An aspartate in a loop of the target, a DUF2384 domain-containing protein from Alphaproteobacteria, faces the third heavy chain loop of the starting antibody Fv. The site around it combines further acidic side chains with a hydrophobic patch, a histidine and an arginine.

Target sequence: MQRADLVAAGGTYDLSEVRELFGAISRQAIDKKARDGSLLAVPGPGNSRRYPTLQFSDDGSLVQGLRQVRAALPTTDPWAVLNFLVNPDPRLGGRAPIALLHGGEVAIVVEAAKRMGEQGA

Starting Fv: VH: QVQLQQPGAELVKPGASVKLSCKASGYTSTVDYFNWVKQRPGQGLEWIGNVRAGDGKTNYNEKFKNKATLTVDTSSSTAYMQLSSLTSDDSAFYYCVRSKTRWFAYWGQGTLVTVSA VL: EIVMTQAAPSVPVTPGESVSISCRSSKSVFNVVYENLLNWFLQRPGQSPQLLIYRASMRASGVPDRFSGSGSETAFTLRTSRVEAEDVGVYYCMQDLELPYTFGSGTKLELK

Computed backbone of the complex, before any changes:
């Protein structure tokens, strides 16, 4: 598997920014999205949670398929998930998994995620 | 669904300032930016700068940093652009454009600023 | 600053024909997350610009499927098949990879 040099992810949102992006939904609703894997959170300074901006489409909606991809990966570590999402993958024609998710191509990204675990054998 | 309301025209004298408004209605988000675009009649488009709806963070095209001042009133979802020290070169349509993060999906109808002695 | 070049200032066309409009950027507009950050707008006479294509190839909501976009990195093409009278106007490309955002000079589509 190609070790991708992480391209700058475009930063992260904090909780208040994410809540407003979803139309001011509750903190509990955000936590539910994080628990079910549809929203990726990474640790930030002072025990804060940060939300990578790359998982949001340009209309502010969450990219589809992230939960399925995360279920297929051999890890739950949010930094490892982020690394997978941003690295160009030869199995994906040299495209990054996150770019394909934004294009709606969930199934082939899920397959690449599954294969990542198999290659580690 | 997002609508951006701009006044149709402003007639101003050289050397004066003008403050243009852009009121957003429909879906709005504090992480979105109001962008401003200049178009002289019969000419192309120039990006002036933007301002983030929720906190007023600005980015300016260097060409316009001493001409335009961008602000936002978060309580009314209204962006403002003040143009200072007006000259005939400032006569143009000025569009406000709303973006989530990119690609300028929602445009106002533009304000025609005419600078005449 | 990224310079956007539309070499043709105008393109004459007969209704029903297909037409292609080109745009080049002075550096790659590729981003690993969103890929090519190249947008196309149509400005009809007396109107504000309308987004047609974003991310080089994605059609904006409500845009007829006769419009398509292609290209990558520094070279892009907007194609419209079966040109209609409502397609008359000036077509602009724009990059939103990096500030300042920049537009091409425009290509006017004219009916013969």
């Amino acid at each position: 598997m190609q070790r991708a040099d992480l391209v700058a992810a475009g930063g992260t949102y904090d909780l208040s920014e994410v809540r407003e992006l979803f139309g001011a939904i509750s903190r509990q609703a955000i936590d539910k999205k994080a628990r079910d894997g549809s929203l990726l959170a990474v640790p930030g300074p002072g025990n804060s949670r940060r939300y990578p901006t790359l998982q949001f489409s340009d209309d502010g909606s969450l990219v589809q398929g992230l939960r399925q991809v995360r279920a297929a990966l051999p890890t739950t570590d949010p930094w490892a998930v982020l690394n997978f999402l941003v690295n160009p993958d030869p199995r994906l024609g040299g495209r990054a998994p996150i770019a394909l998710l934004h294009g709606g191509e969930v199934a082939i990204v899920v397959e690449a995620a599954k294969r990542m675990g198999e290659q580690g054998a | 669904q997002v609508q951006l309301q701009q006044p149709g025209a402003e007639l101003v004298k050289p050397g004066a300032s003008v403050k243009l408004s852009c009121k957003a209605s429909g879906y709005t988000s504090t992480v979105d930016y109001f962008n401003w675009v200049k178009q002289r009649p019969g000419q192309g488009l120039e990006w002036i700068g933007n301002v983030r709806a929720g906190d007023g963070k600005t980015n300016y095209n260097e060409k316009f940093k001493n001409k335009a001042t961008l602000t936002v009133d978060t309580s009314s979802s209204t962006a403002y652009m003040q143009l200072s020290s007006l000259t005939s070169d400032d006569s143009a349509f000025y569009y406000c454009v709303r973006s989530k993060t990119r690609w300028f999906a929602y445009w106002g109808q533009g304000t025609l600023v005419t600078v005449s002695a | 600053e990224i310079v956007m070049t539309q070499a043709a200032p105008s393109v004459p066309v007969t209704p029903g024909e297909s037409v292609s409009i080109s745009c080049r950027s002075s550096k790659s507009v590729f981003n690993v997350v969103y890929e090519n950050l190249l947008n196309w707008f149509l400005q009809r006479p007396g109107q504000s610009p309308q987004l047609l294509i974003y991310r080089a190839s994605m059609r904006a909501s409500g845009v007829p499927d006769r419009f398509s976009g292609s290209g990558s990195e520094t070279a892009f093409t907007l194609r419209t098949s079966r040109v209609e009278a409502e397609d008359v106007g000036v077509y602009y490309c724009m990059q939103d990879l990096e500030l300042p955002y920049t537009f091409g000079s425009g290509t006017k589509l004219e009916l013969k």

Every structure and binding outcome here is a computed prediction, and none comes from an experiment. Residues are numbered sequentially along each chain, and those of the antibody are labelled heavy or light.

The aspartate is target Asp58. In CDR-H3, heavy Trp103 rests against it, while heavy Lys100 lies along target Asp58 and Asp59 and hydrogen bonds to the backbone of the latter. In CDR-H1, heavy Thr30 meets target Glu20, and heavy Val31 meets target Tyr13, Glu17 and Leu21. Heavy Arg52, in CDR-H2, forms a salt bridge with target Glu17.

The light chain contributes through CDR-L1. Light Val33 sits against target Leu54 and Ile98. Light Tyr34 hydrogen bonds to the backbone of target Phe56 and leans on target His102. Light Glu35 forms a salt bridge with target Arg95 and touches target Ala99.

## Candidate 1: heavy 100 and light 96

Mutating heavy lysine 100 to tyrosine and light aspartate 96 to proline is predicted to diminish binding sharply. The lysine had offered a positive charge and a hydrogen bond to the target's acidic loop, whereas light Asp96, in CDR-L3, had no stable contact. The mutant cannot be placed reliably on the target. A neutral ring may suit the acidic loop poorly, or proline may distort CDR-L3, and the two effects cannot be separated. The starting design remains the best design so far.

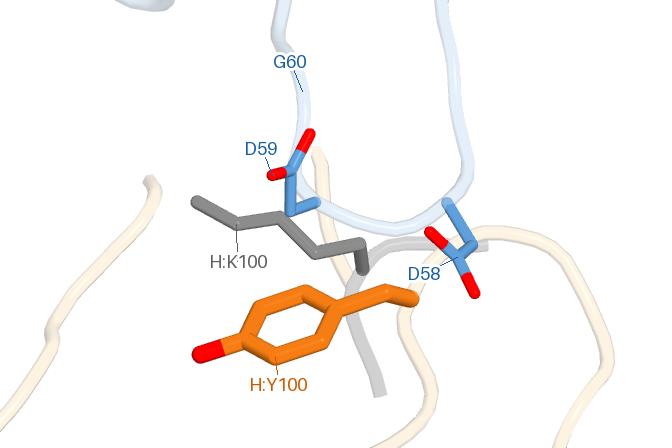
Heavy lysine 100 to tyrosine, with the old side chain in gray, the new one in orange, and target Asp58, Asp59 and Gly60 in blue. Throughout, dashed lines are the polar contacts of just the one model drawn; the text goes by what most predictions agree on, which may be fewer bonds.

## Candidate 2: light 34

Light tyrosine 34 to leucine comes out far behind in the prediction. Tyrosine can do two jobs here, presenting a flat ring to target His102 and a hydroxyl to the backbone of target Phe56. Leucine is hydrophobic but has neither feature. No dependable binding geometry emerges, which suggests that hydrophobicity alone is insufficient at this position.

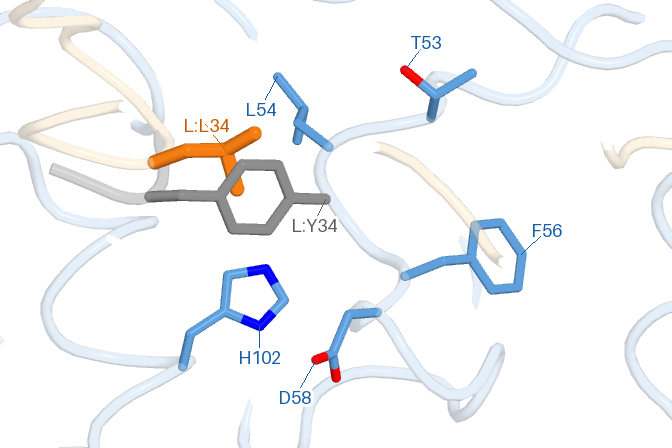
Light tyrosine 34 to leucine, beside target Thr53, Leu54, Phe56, Asp58 and His102.

## Candidate 3: light 33

Light valine 33 to aspartate is predicted to be strongly deleterious. The valine had nestled against target Leu54 and Ile98, and without it the modelled complex is uncertain. A carboxylate pressed onto this patch would have to shed water without gaining a polar partner, a likely reason for the loss.

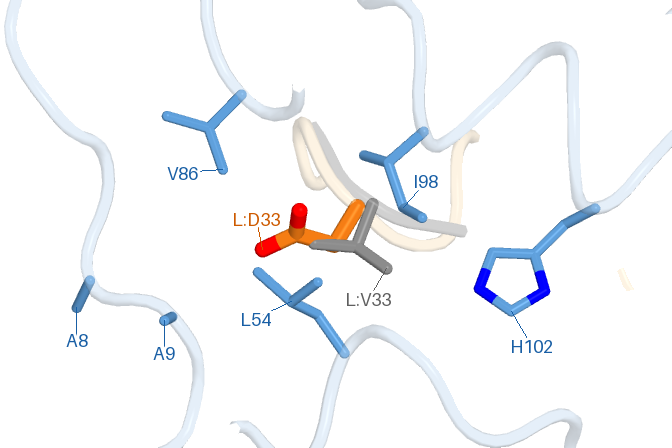
Light valine 33 to aspartate, overlaid on the earlier design's pose near target Leu54, Val86 and Ile98.

## Candidate 4: heavy 52 and 100

Heavy arginine 52 to serine, together with heavy lysine 100 to arginine, is predicted to be neutral. The short serine gives up the salt bridge to target Glu17. Heavy Arg100 preserves the lysine's contacts, including its hydrogen bond, and also reaches target Gly60. Either the salt bridge matters little or the new arginine offsets its loss. Neither mutation is carried forward.

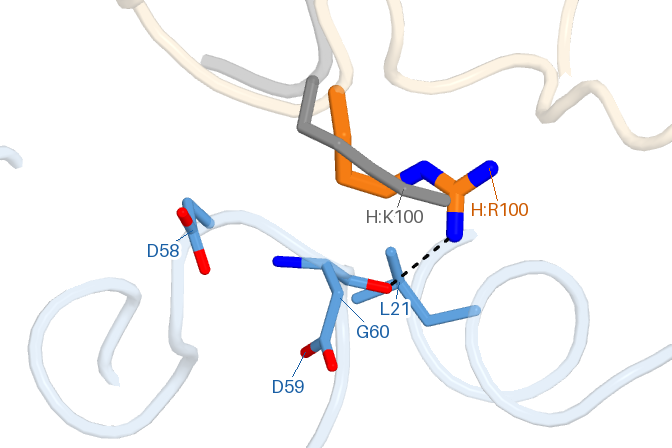
Heavy lysine 100 to arginine, with target Leu21, Asp58, Asp59 and Gly60.

## Candidate 5: heavy 103

Changing heavy tryptophan 103 to glycine leaves the prediction about level. The ring's contact with target Asp58 disappears, as does the hydrogen bond from heavy Lys100 to the backbone of target Asp59. When so large a side chain can be removed at little cost, it probably offers little net benefit. The glycine is not kept.

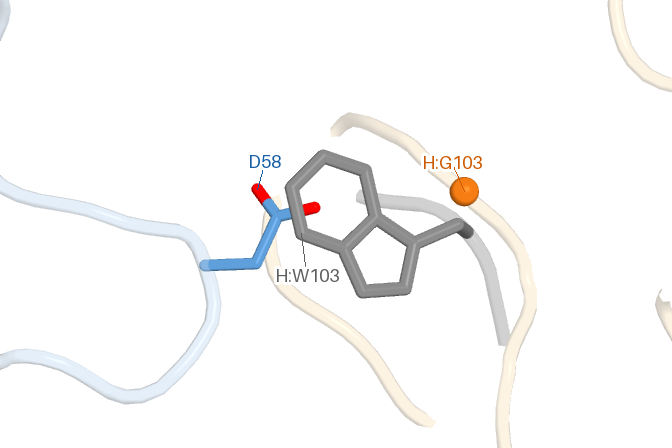
Heavy tryptophan 103 to glycine, next to target Asp58.

## Candidate 6: heavy 27 and light 34

With heavy tyrosine 27 to serine and light tyrosine 34 to glutamate, the candidate falls far behind in the prediction. Heavy Tyr27, in CDR-H1, had only grazed target Leu21, while light Tyr34 had engaged target Phe56 and His102. The new contacts cannot be read with confidence. Glutamate lacks the ring and cannot normally donate a hydrogen bond, so it is the likelier cause, although the serine may contribute.

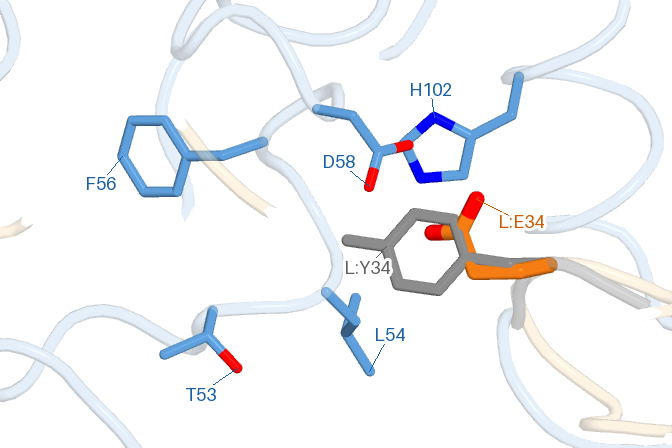
Light tyrosine 34 to glutamate, overlaid on the earlier design's pose near target Thr53, Phe56 and His102.

## Candidate 7: heavy 29 and light 34

Heavy serine 29 to valine plus light tyrosine 34 to serine is predicted to diminish binding greatly. Heavy Ser29 had lain at the fringe of target Glu20 and Leu21, and the mutant finds no convincing placement. Serine retains a hydroxyl at light 34, but probably holds it too close to the main chain to reach target Phe56, and it offers target His102 no ring. The valine's share of the loss is unknown.

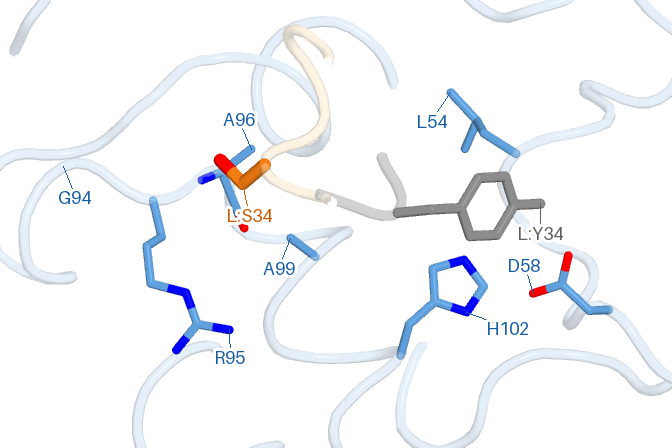
Light tyrosine 34 to serine, superimposed on the earlier design's pose with target Leu54, Arg95, Ala99 and His102.

## Candidate 8: light 55

Light arginine 55 to glutamine makes essentially no difference to predicted binding. This CDR-L2 arginine had brushed target His102 and Gly103, and glutamine makes no lasting contact. The hydrogen bond from heavy Lys100 to target Asp59 again vanishes without a clear penalty, suggesting that it is dispensable. The arginine stays.

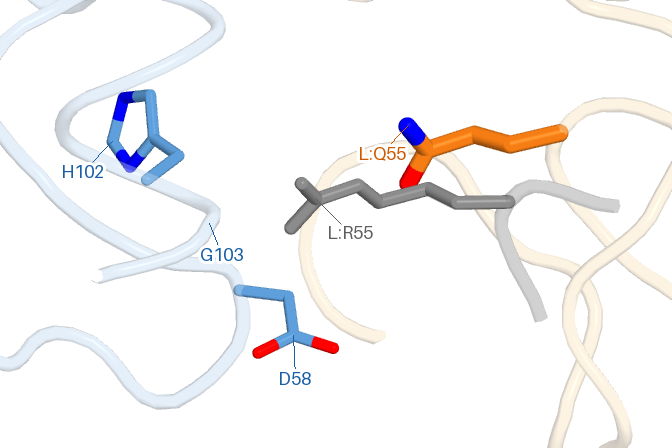
Light arginine 55 to glutamine, with target Asp58, His102 and Gly103.

## Candidate 9: heavy 52 and 102

The pairing of heavy arginine 52 to asparagine with heavy arginine 102 to leucine is predicted to be highly deleterious. Heavy Arg52 had paired with target Glu17, and heavy Arg102, in CDR-H3, had skimmed target Asp58. Both mutations remove positive charge facing an acidic surface, which may be why no reliable complex results. Candidate 4 tolerated the loss of heavy Arg52, so suspicion leans toward heavy 102, though that candidate had different substitutions.

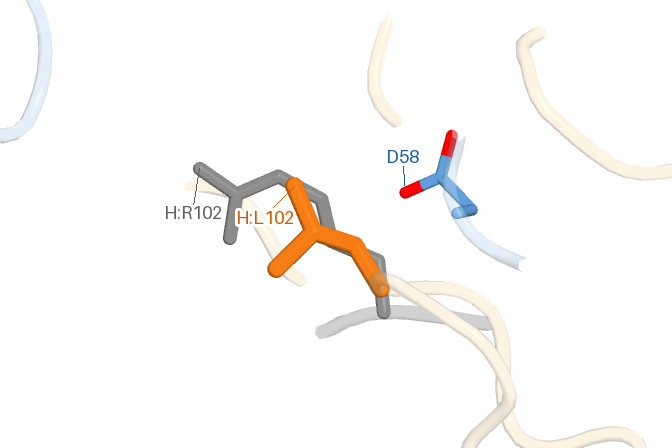
Heavy arginine 102 to leucine, overlaid on the earlier design's pose beside target Asp58.

## Candidate 10: light 34

Light tyrosine 34 to isoleucine puts the design far behind in the prediction. No trustworthy arrangement replaces the tyrosine's contacts with target Phe56 and His102. Like leucine, isoleucine supplies aliphatic bulk without a ring or a polar tip. These single mutations point to a need for tyrosine's particular chemistry, without revealing whether the ring or the hydroxyl matters more.

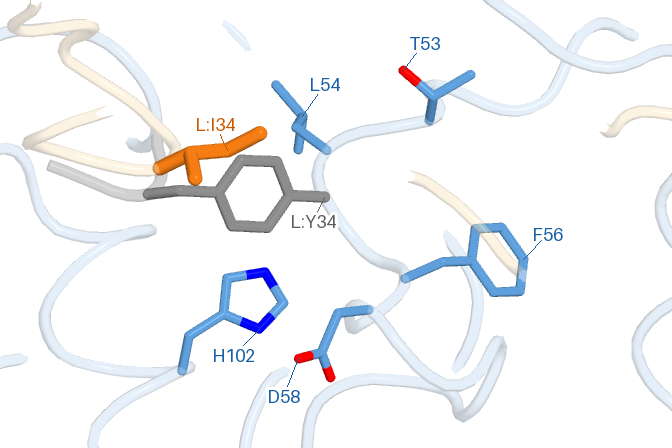
Light tyrosine 34 to isoleucine, beside target Thr53, Leu54, Phe56 and His102.

## Candidate 11: heavy 27 and light 33

Heavy tyrosine 27 to leucine and light valine 33 to isoleucine are together predicted to be neutral. The leucine loses a marginal contact with target Leu21. The isoleucine stays against target Leu54 and Ile98 and extends to target Ala9. The patch thus appears to accept a slightly larger branched side chain, but the pair brings no net gain and is set aside.

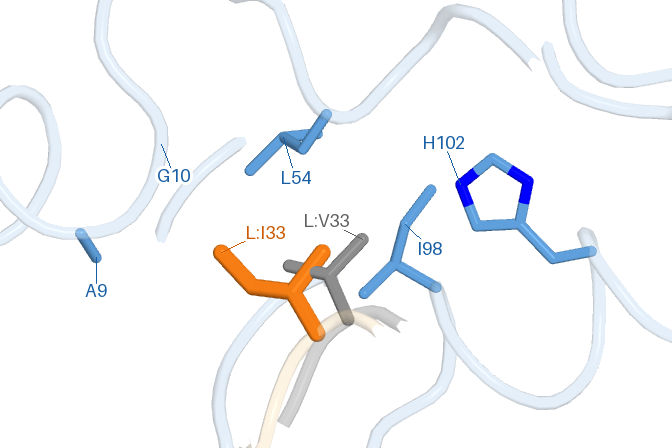
Light valine 33 to isoleucine, with target Ala9, Leu54 and Ile98.

## Candidate 12: heavy 102

Mutating heavy arginine 102 to aspartate is predicted to diminish binding severely. The arginine had made only glancing contact with target Asp58, yet the mutant has no well-defined position on the target. Direct contacts do not explain so large a loss. Repulsion from target Asp58 and Asp59 is plausible, since charges act at a distance, and the shape of CDR-H3 may also change.

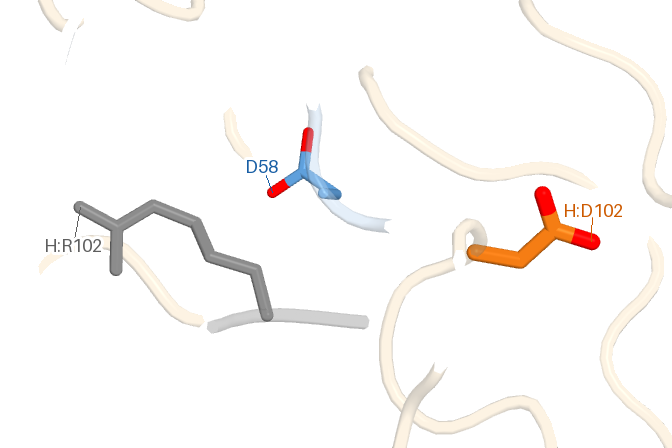
Heavy arginine 102 to aspartate, superimposed on the earlier design's pose next to target Asp58.

## Candidate 13: heavy 27 and light 33

A candidate carrying heavy tyrosine 27 to tryptophan and light valine 33 to tyrosine comes out far behind in the prediction. Its binding geometry is unresolved. A tyrosine may be too large for the space that valine filled against target Leu54 and Ile98. The tryptophan also adds bulk near target Leu21, so neither mutation can be blamed alone.

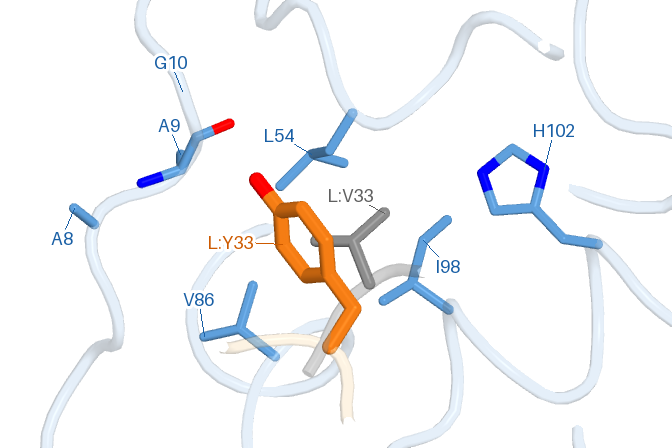
Light valine 33 to tyrosine, overlaid on the earlier design's pose among target Ala9, Leu54, Val86 and Ile98.

## Candidate 14: heavy 102 and light 34

Heavy arginine 102 to lysine, combined with light tyrosine 34 to leucine, is predicted to be strongly deleterious. The tyrosine that met target Phe56 and His102 is gone, and the complex is again uncertain. The leucine alone produced a large loss in candidate 2, so this result says little about whether lysine can replace arginine near target Asp58.

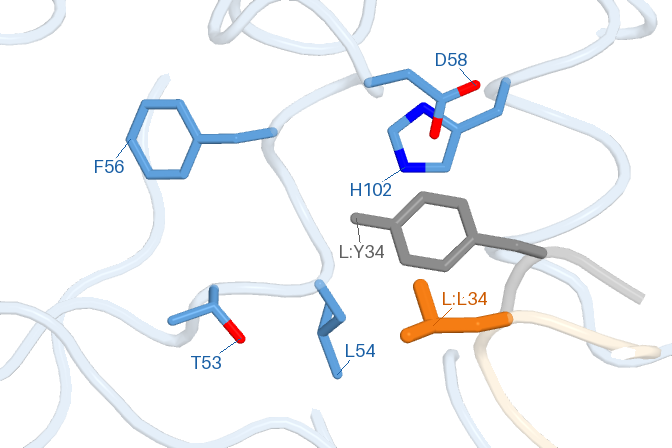
Light tyrosine 34 to leucine, with target Thr53, Phe56, Asp58 and His102.

## Candidate 15: heavy 103

Heavy tryptophan 103 to leucine is predicted to boost binding. Where tryptophan touched only target Asp58, leucine lies against both Asp58 and Asp59. Elsewhere, light Tyr34 gains a hydrogen bond to the backbone of target Thr53, and light Arg55 comes into contact with target Asp58.

A smaller side chain may let both chains settle more closely around the target loop. Shrinking cannot be the whole explanation, because glycine was neutral. Leucine plausibly relieves crowding while retaining enough surface to pack. This candidate becomes the best design so far.

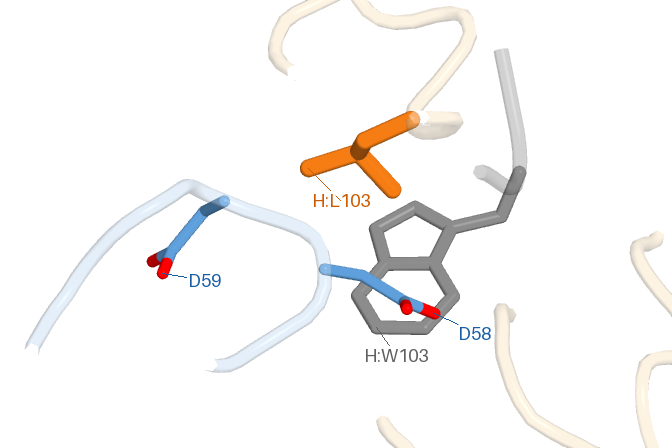
Heavy tryptophan 103 to leucine, beside target Asp58 and Asp59.

## Candidate 16: heavy 28 and 99

Adding heavy threonine 28 to isoleucine and heavy serine 99 to threonine brings the design out ahead in the prediction. Neither position has a stable target contact before or after, and the gains appear at other residues. Heavy Tyr27 hydrogen bonds to target Glu20, heavy Lys100 reaches target Leu21, and heavy Arg52 regains the salt bridge with target Glu17 seen in the starting design.

The mutations may act indirectly by adjusting CDR-H1 and CDR-H3, but their separate roles are unknown. Both join heavy Leu103 in the best design so far.

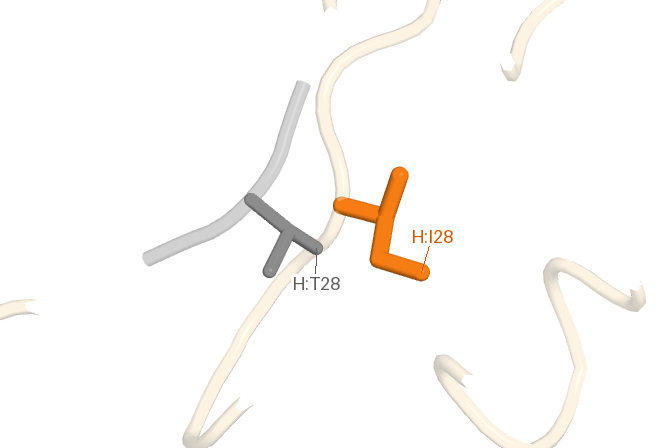
Heavy threonine 28 to isoleucine, with no target residue near enough to be drawn.

## Candidate 17: heavy 27 and light 33

Heavy tyrosine 27 to phenylalanine with light valine 33 to phenylalanine is predicted to diminish binding sharply. Heavy Tyr27 now hydrogen bonds to target Glu20, and phenylalanine lacks the hydroxyl presumably responsible. At light 33, a ring may crowd target Leu54 and Ile98, as proposed for candidate 13. The mutant cannot be positioned reliably, either change could be at fault, and neither is kept.

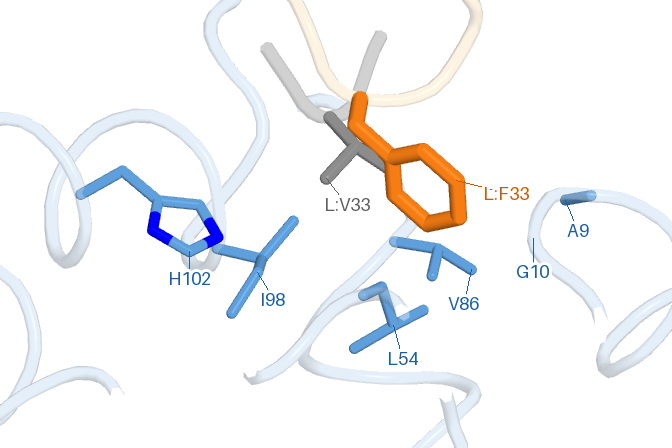
Light valine 33 to phenylalanine, overlaid on the earlier design's pose near target Ala9, Leu54, Val86 and Ile98.

## The resulting design

Candidate 16 is the best overall, and it comes out far ahead of the starting Fv in the prediction. It carries heavy threonine 28 to isoleucine, heavy serine 99 to threonine and heavy tryptophan 103 to leucine.

Final Fv: VH: QVQLQQPGAELVKPGASVKLSCKASGYISTVDYFNWVKQRPGQGLEWIGNVRAGDGKTNYNEKFKNKATLTVDTSSSTAYMQLSSLTSDDSAFYYCVRTKTRLFAYWGQGTLVTVSA VL: EIVMTQAAPSVPVTPGESVSISCRSSKSVFNVVYENLLNWFLQRPGQSPQLLIYRASMRASGVPDRFSGSGSETAFTLRTSRVEAEDVGVYYCMQDLELPYTFGSGTKLELK

Its interface is modelled with confidence and gathers around target Asp58. Heavy Arg102 and Leu103 both rest against this residue and form main chain hydrogen bonds with its backbone. Heavy Thr101 hydrogen bonds to the backbone of target Ser57 and Asp58, while heavy Lys100 lies against target Leu21, Asp59 and Gly60. Light Tyr54, a framework residue, also touches target Asp58, and light Arg55 forms a salt bridge with it. In CDR-L1, light Val32 meets target Pro88.

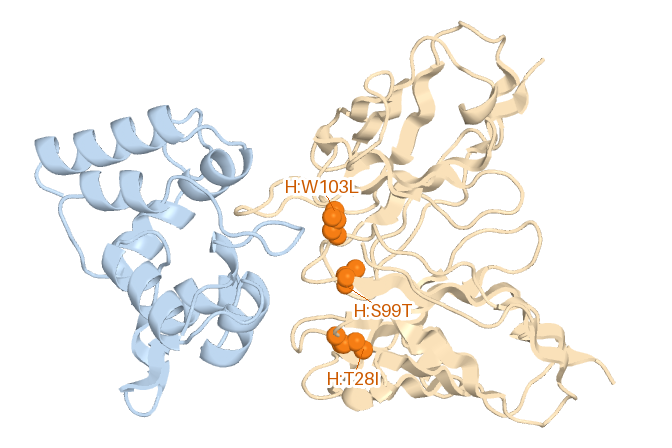
The final complex, with the target in pale blue, the antibody in pale orange, and side chains that differ from the start as orange spheres.

## What the target wants from a binder

On the light chain, the predictions favor tyrosine at 34, where it meets target His102 and hydrogen bonds to the backbone of target Thr53 and Phe56. At light 33 they favor a compact, branched hydrophobic residue against target Leu54 and Ile98, with valine retained and isoleucine apparently tolerated. Light Glu35 and Arg55 complement target Arg95 and Asp58, although the glutamate was never varied and the arginine was replaceable in the starting design.

On the heavy chain, they favor a medium-sized leucine at 103, within a CDR-H3 whose backbone pairs with the target's acidic loop. Positive side chains at heavy 100 and 102 appear to suit that loop, though much of the evidence comes from paired mutations. Heavy Tyr27, Thr30, Val31 and Arg52 cover the helical target residues Glu17, Glu20 and Leu21, and the pair of heavy Ile28 and Thr99 seems to help indirectly.

The clearest things to avoid, by these predictions, are aliphatic replacements for light Tyr34 and negative charge at light 33 or heavy 102. Aromatic rings at light 33, and serine or glutamate at light 34, also look unfavorable, although each was seen only alongside another mutation.